Antibody Fv substitutions at the surface of ribosomal protein eL14

The binder covers a face of large ribosomal subunit protein eL14 made of strands, adjoining loops and the end of the C-terminal helix. Hydrophobic side chains lie there between a pair of arginines and an acidic stretch.

Target sequence: MSAMEVGRVCVKLKGREAGRRCVIVDIIDRNYVLVTGPEDLTGVRRRRVNMSHLEPLDEKIDIERNATDEEVKAALTA

Starting Fv: VH: QVQLVQSGAEVKKPGASVKVSCKASGYTDTARFMNWVRQAPGQGLEWIGVILQSAGIPWLDQKFKDRVTITVDKSTSTAYMELSSLRSEDTAVYYCARMKLPFLDAYYWGQGTLVTVSS VL: EIVLTQSPATLSLSPGERATLSCRASESLLFLGVDQLNWFQQKPGQPPKLLIHAANKLASGVPSRFSGSGSGTDFTLTISSLEPEDFAVYFCQQTLVLFSTFGGGTKVEIK

Structure prediction before any mutation:
Amino acid sequence: MSAMEVGRVCVKLKGREAGRRCVIVDIIDRNYVLVTGPEDLTGVRRRRVNMSHLEPLDEKIDIERNATDEEVKAALTA
Amino acid sequence: QVQLVQSGAEVKKPGASVKVSCKASGYTDTARFMNWVRQAPGQGLEWIGVILQSAGIPWLDQKFKDRVTITVDKSTSTAYMELSSLRSEDTAVYYCARMKLPFLDAYYWGQGTLVTVSS
Amino acid sequence: EIVLTQSPATLSLSPGERATLSCRASESLLFLGVDQLNWFQQKPGQPPKLLIHAANKLASGVPSRFSGSGSGTDFTLTISSLEPEDFAVYFCQQTLVLFSTFGGGTKVEIK
Repeated sequence: MSAMEVGRVCVKLKGREAGRRCVIVDIIDRNYVLVTGPEDLTGVRRRRVNMSHLEPLDEKIDIERNATDEEVKAALTA
Repeated sequence: QVQLVQSGAEVKKPGASVKVSCKASGYTDTARFMNWVRQAPGQGLEWIGVILQSAGIPWLDQKFKDRVTITVDKSTSTAYMELSSLRSEDTAVYYCARMKLPFLDAYYWGQGTLVTVSS
Repeated sequence: EIVLTQSPATLSLSPGERATLSCRASESLLFLGVDQLNWFQQKPGQPPKLLIHAANKLASGVPSRFSGSGSGTDFTLTISSLEPEDFAVYFCQQTLVLFSTFGGGTKVEIK
């Protein structure tokens, strides 16, 4: 089982972005995380998302908490 | 080892429904998504939909949304795809397929279920 | 929605010839430095068989005459010298978006 943590790659389960991959960049509280695709890479906008609307994948990238979209994109495309 | 075993071939009349089963066996069910794909004779592969097995949440291609129901029985590790209001063009082999997430070094297909719709 | 376009629809060749099959994606399939594209071979009456994953990685047990290349939106499957068992239909599949799609296929047939 993959943990919900900074750098975790997830799939969005709800909304118009459903089925697209994103990365957790911050844990806000027990229910919410901040994610980004970033939008220009995966189509997922940087925003708060309920954890129940995410399916965590096995991949994790090495980023700092609150990494910028540019930093996340760099980590995803390196 | 994961094996996907599907229910047997079916012959149906136009207007009927068919329900195809797909039972996963072997440990572990780390693949969280079960796909349904069909292939009409001599044609390409057509994605029907997918279900998140843990939550029972399905997503369907718009083409099928009004006629297909995808469900899962977690207690038996069996997924189901039901297609209603059958037409002759629904004649196809129906496959369940799952991939080991998140990267695709193993892709598991069921043996296929031939559904023949004839008057 | 990601659209995969395969060409040609039919490729008529003789054993020993080189086959080159194209798959183009409507958007880049690159994720985590890996192109999310598979190639499958399918013979009549059988489920698809994985040949190539991650655009260029040979699946277990697949002969080295098969190779995949390309990145981003343009991908190629090459069969360096066709064997009799290679006359089949070949499909590409994107795995970037969970709601996966397939190309229309390329039939490789005996000239």

Structures and outcomes alike are computed, with a model of the interface, not an experiment, deciding each comparison. Numbering is sequential along each chain; binder residues are marked VH or VL, and unmarked residues are the target's. Each mutant is built on and compared with the reference, the best design so far.

The first mutant changes VL Leu32 to Tyr and VL Gln36 to Asn. The leucine contacts target Glu59, Ile61 and Leu76, and the glutamine hydrogen-bonds to Arg21. The mutant scores level with the reference. The tyrosine loses Glu59 but keeps a backbone hydrogen bond with Leu76, and the shorter amide still reaches Arg21.

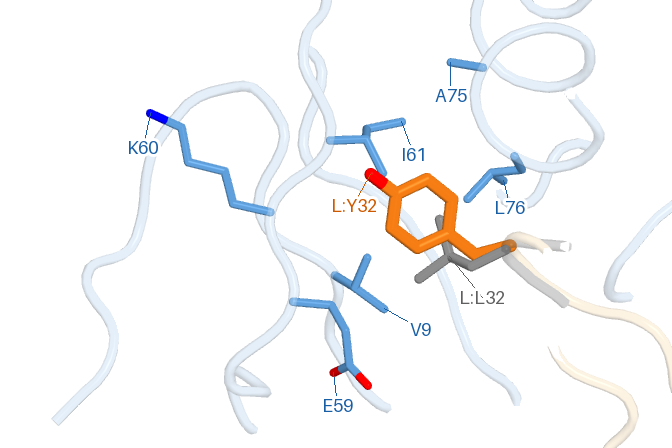
VL Leu32 (gray) to Tyr (orange), with target Glu59, Ile61 and Leu76 in blue. These views use one predicted model apiece and draw its polar contacts as dashes; some don't hold up in repeat predictions, and the text doesn't count them.

VL Leu30 to Ser comes with VL Leu98 to Trp. The former leucine grazes Leu41, while the latter rests on Val11 and Gly19. The prediction is essentially unchanged. The tryptophan keeps a backbone bond to Gly19 and reaches Arg21 and Leu57, perhaps offsetting contacts that CDR-H3 loses with Leu57 and Glu59.

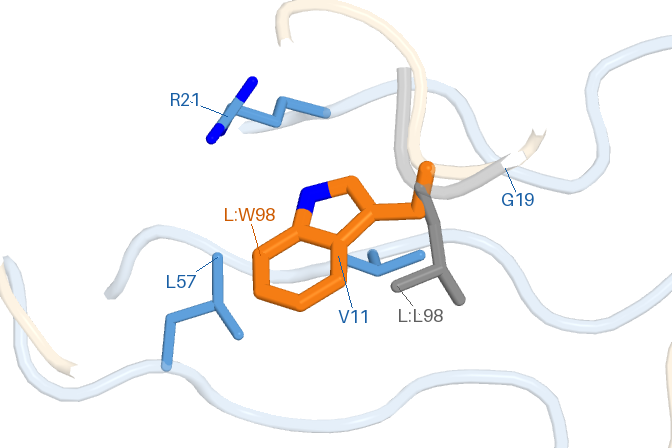
VL Leu98 to Trp, with target Val11, Gly19, Arg21 and Leu57.

In CDR-H3, VH Leu101 to Ile and VH Phe103 to Leu replace residues that skim Asp58 and lie against Glu59, respectively. Neither gain nor loss is predicted. The isoleucine brushes Arg21 and Leu57 and the new leucine has no stable partner, suggesting that the ring's contact with Glu59 contributes little.

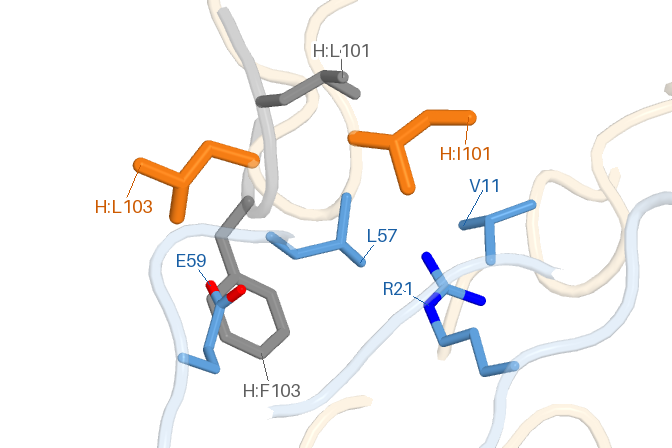
VH Leu101 to Ile and VH Phe103 to Leu, with target Arg21, Leu57 and Glu59.

VH Ala55 to Lys is paired with VL Leu96 to Phe. The alanine has no lasting target contact, and the leucine lightly touches Gly19 and Arg21. This mutant scores above the reference and replaces it. The lysine forms a salt bridge with target Glu55, while the phenylalanine only grazes Arg21 and Leu41. Charge pairing is a plausible reason, although neither substitution is tested alone.

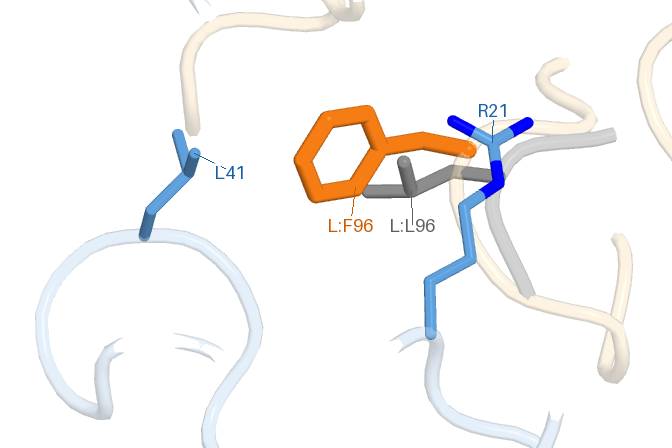
VL Leu96 to Phe, with target Arg21 and Leu41.

VL Phe31 to Met replaces a ring seated among Val9, Arg21, Thr42 and Leu76. The result is a predicted loss. Methionine retains only Arg21 and Leu76, probably because a slender, flexible chain fills this site less fully.

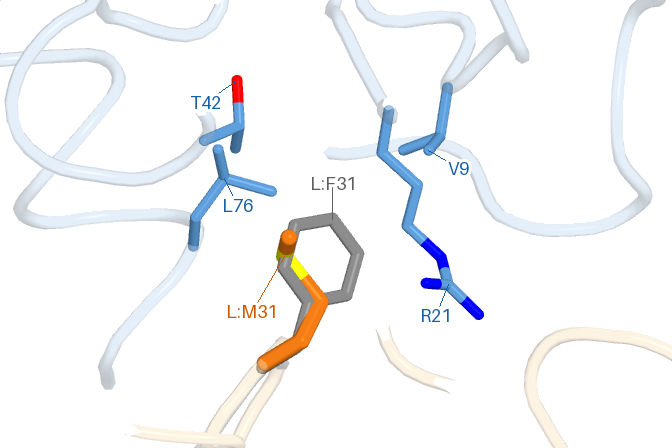
VL Phe31 to Met, with target Val9, Arg21, Thr42 and Leu76.

VL Phe31 to Tyr alters the same site, together with VL Phe99 to Tyr, where the original ring covers Ala18 and Gly19. The pair ties with the reference. VL Tyr31 preserves the ring's contacts and adds Leu41, whereas VL Tyr99 gives up Ala18, so the hydroxyls appear tolerated without net benefit.

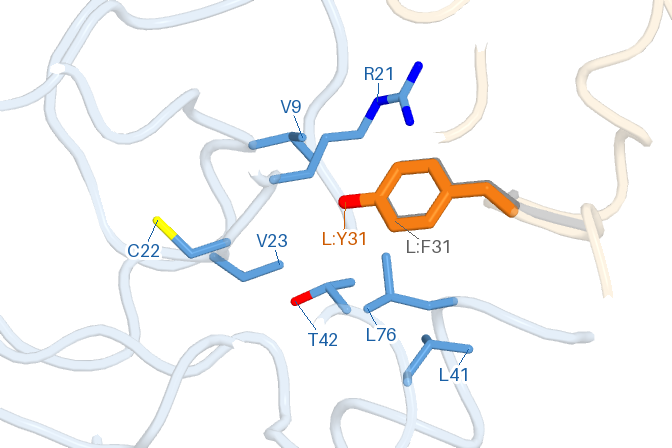
VL Phe31 to Tyr, with target Val9, Arg21, Leu41, Thr42 and Leu76.

The next mutant combines VH Trp59 to Tyr and VH Phe103 to Trp. In the reference, the tryptophan lies on Leu13 and hydrogen-bonds to its backbone, and the phenylalanine has no consistent contact. By the model, this mutant is less likely to bind. VH Trp103 reaches Arg21 and Glu59, and VH Tyr59 touches Leu13 and Ala18 but lacks the hydrogen bond, a possible source of the loss.

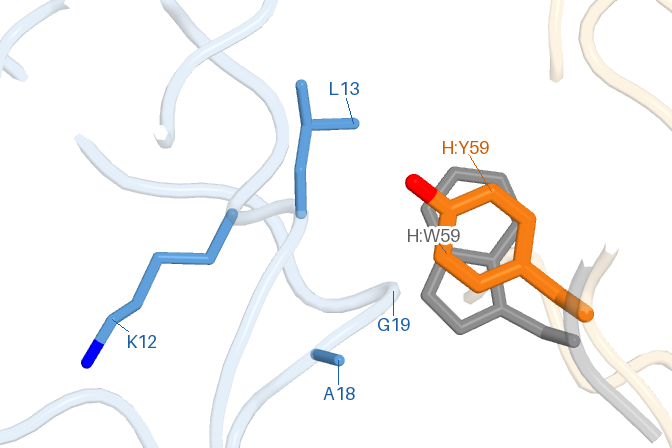
VH Trp59 to Tyr, with target Leu13 and Ala18.

VL Leu30 to Asp puts a charge where leucine only brushes Leu41. It scores below the reference. Aspartate makes the same marginal contact, so the contacts leave the loss unexplained.

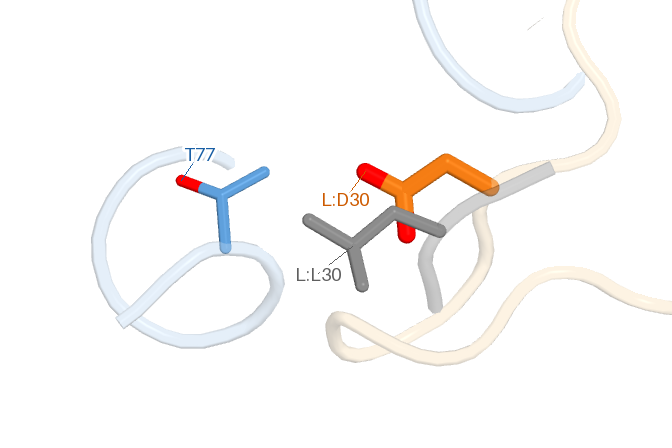
VL Leu30 to Asp, with target Thr77.

VH Ile57 to Glu accompanies VH Leu101 to Met. The isoleucine skims Leu13, and the leucine now has no regular partner. The outcome is neutral. The glutamate forms a salt bridge with Lys14 and the methionine meets target Leu57 and Asp58, so added contacts need not bring a predicted gain.

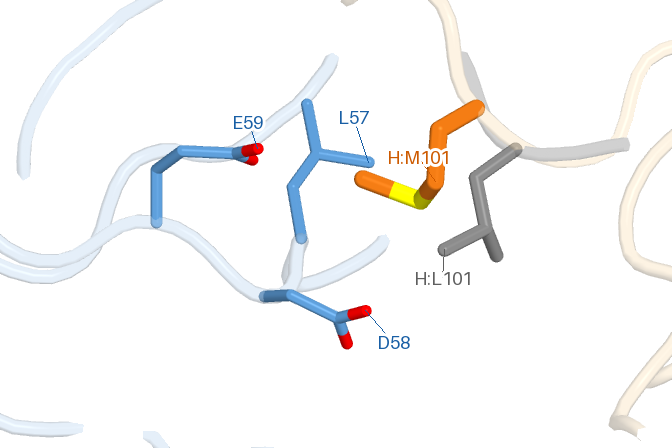
VH Leu101 to Met, with target Leu57, Asp58 and Glu59.

VL Phe31 to Tyr is then made alone, at the ring that contacts Val9, Arg21, Thr42 and Leu76. It scores about the same as the reference. Tyrosine keeps these partners, which, taken with the methionine result, suggests a preference for an aromatic ring.

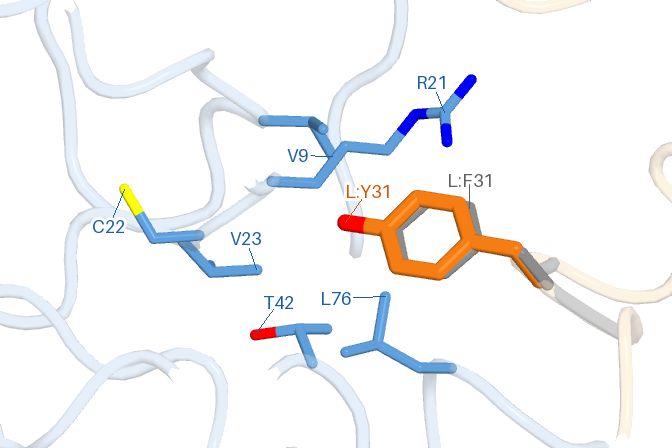
VL Phe31 to Tyr, with target Val9, Arg21, Thr42 and Leu76.

VH Lys55 to Asp reverses the charge paired with target Glu55. A large predicted loss follows, and the model cannot place the Fv with confidence. The likely cause is that a salt bridge gives way to repulsion between carboxylates.

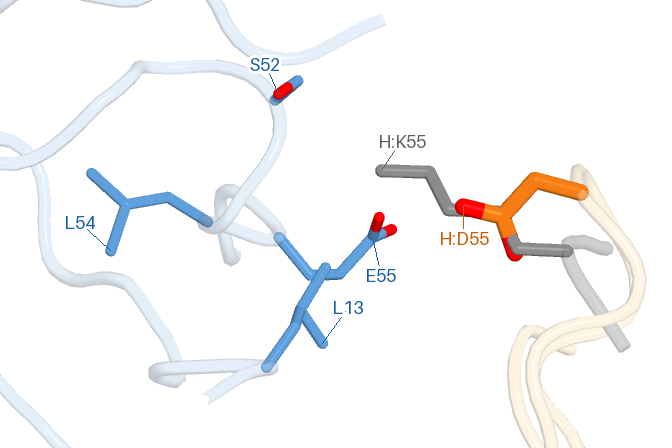
VH Lys55 to Asp, with target Leu13, Ser52, Leu54 and Glu55.

VH Phe103 to Trp, on its own, enlarges a side chain with no settled contact. The prediction hardly moves, although the tryptophan lies against Glu59 and hydrogen-bonds to it. The earlier paired loss therefore probably depends on replacing VH Trp59.

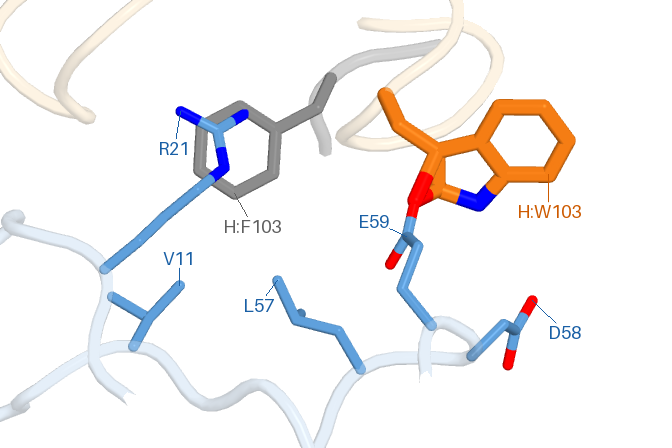
VH Phe103 to Trp, with target Arg21, Leu57 and Glu59.

VL Leu32 to Glu is combined with VL Phe99 to Ile. The leucine sits against Glu59 and Leu76, and the phenylalanine against Ala18 and Gly19. The mutant scores below the reference and yields no reliable binding geometry. Repulsion from Glu59 or removal of the ring could be responsible, and the two cannot be separated.

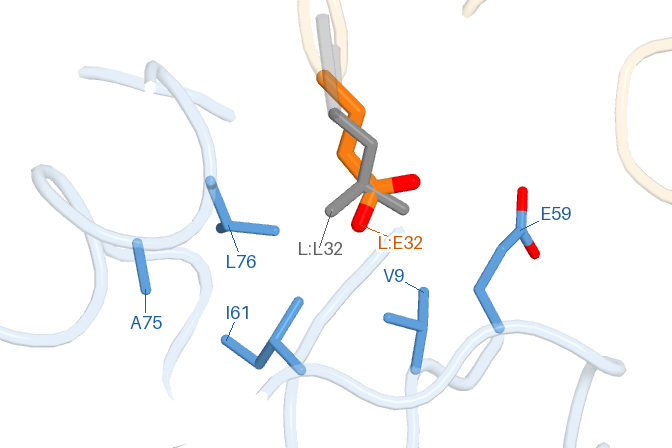
VL Leu32 to Glu, with target Glu59, Ile61 and Leu76.

VL Gly33 to Leu adds a side chain where glycine just reaches Leu76. The model finds no clear difference. Leucine makes a backbone hydrogen bond with Leu76 and contacts Thr77 and Ala78, at a chain end that may be too exposed to contribute much.

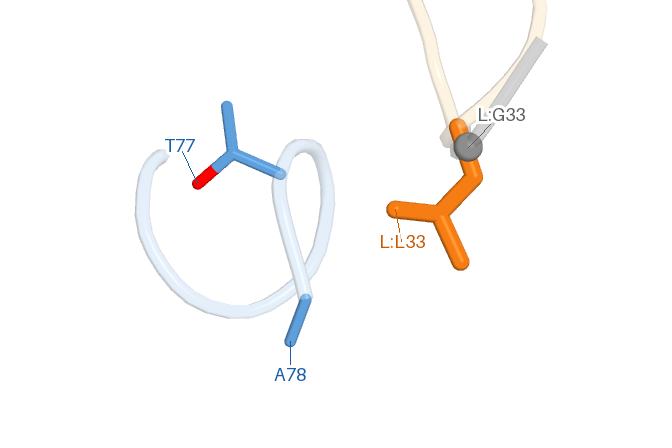
VL Gly33 to Leu, with target Thr77 and Ala78.

VL Leu32 to Asn replaces the hydrophobic side chain beside Glu59 and Leu76 with an amide. This is a predicted gain, and the mutant becomes the reference. Asparagine keeps both contacts and the backbone bond with Leu76 while adding a hydrogen bond to Glu59, so a small neutral donor seems to suit this acidic neighbor. Elsewhere, VH Lys55 gains a bond to the backbone of Leu54.

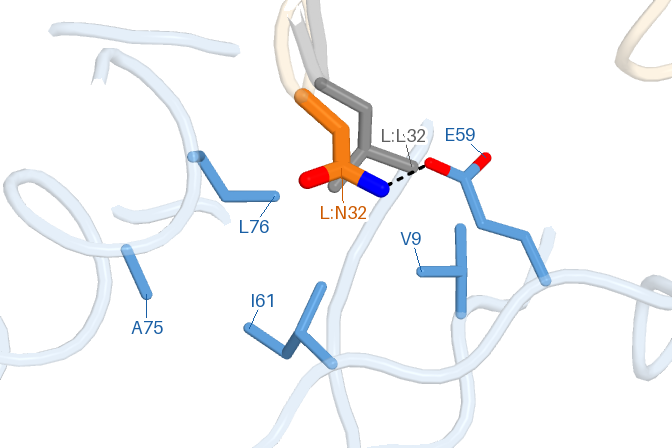
VL Leu32 to Asn, with target Glu59, Ile61 and Leu76.

VH Leu101 to Lys changes a residue in glancing contact with Arg21 and Leu57. The mutant scores far above the reference and is carried forward. The lysine itself holds no persistent contact, but VH Phe103 now settles on Val11, Arg21 and Leu57, while a few contacts elsewhere, including the Leu54 bond, disappear. The benefit may be indirect, through a repositioned loop or longer-range attraction to the acidic stretch.

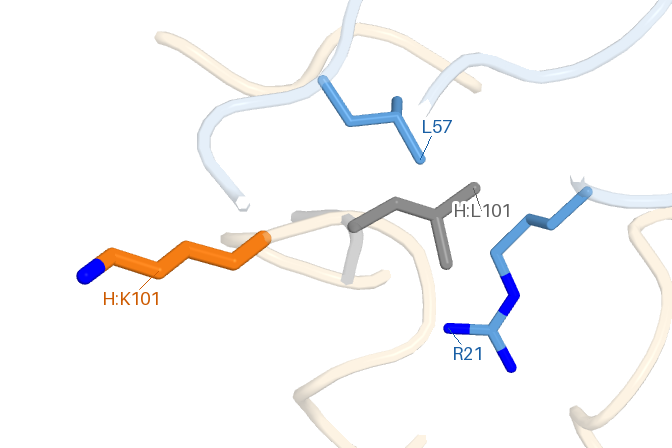
VH Leu101 to Lys, with target Arg21 and Leu57.

VH Ile57 to Leu and VL Val34 to Lys alter two residues without stable target contacts. By the model, the mutant is more likely to bind, and both substitutions are kept. The leucine only grazes Leu13 and Lys14, and the lysine finds no steady partner. VL Leu30 gains Thr77 as VH Pro102 loses target Leu57, but these shifts do not clearly explain the gain.

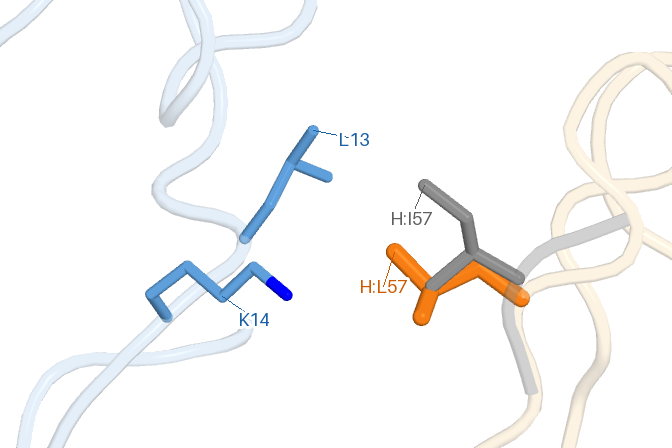
VH Ile57 to Leu, with target Leu13 and Lys14.

This mutant is the best overall and scores far above the starting Fv, with a confidently predicted interface. It carries VH Ala55 to Lys, VH Ile57 to Leu, VH Leu101 to Lys, VL Leu32 to Asn, VL Val34 to Lys and VL Leu96 to Phe.

Final Fv: VH: QVQLVQSGAEVKKPGASVKVSCKASGYTDTARFMNWVRQAPGQGLEWIGVILQSKGLPWLDQKFKDRVTITVDKSTSTAYMELSSLRSEDTAVYYCARMKKPFLDAYYWGQGTLVTVSS VL: EIVLTQSPATLSLSPGERATLSCRASESLLFNGKDQLNWFQQKPGQPPKLLIHAANKLASGVPSRFSGSGSGTDFTLTISSLEPEDFAVYFCQQTFVLFSTFGGGTKVEIK

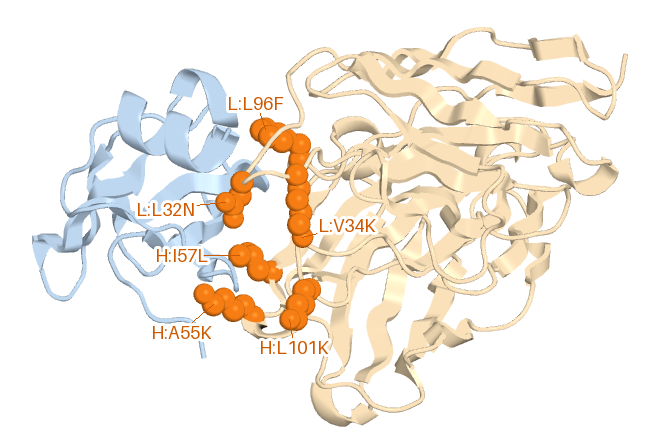
The final complex, with the target pale blue, the binder pale orange and side chains that differ from the start as orange spheres.

Against this face of eL14, the predictions favor positive charges and neutral donors opposite the acidic stretch: VH Arg32 and VH Lys55 at target Glu55, and VL Asn32 at Glu59. They also favor lysine at VH 101, despite its lack of a steady partner. Aromatic rings cover the hydrophobic patches, with Phe or Tyr at VL 31 against Val9 and Leu76, VH Trp59 on Leu13, and VH Phe103 on Val11 and Leu57 once VH Lys101 is present. Backbone hydrogen bonds from VL 32, 96 and 98 to target Leu76, Arg21 and Gly19 complete the modelled interface.

Acidic residues are accommodated opposite target bases, as with VL Glu27 at Arg20. The predictions argue against aspartate at VH 55 or VL 30 and methionine at VL 31 and, less certainly because they come in paired substitutions, against tyrosine at VH 59, glutamate at VL 32 and isoleucine at VL 99.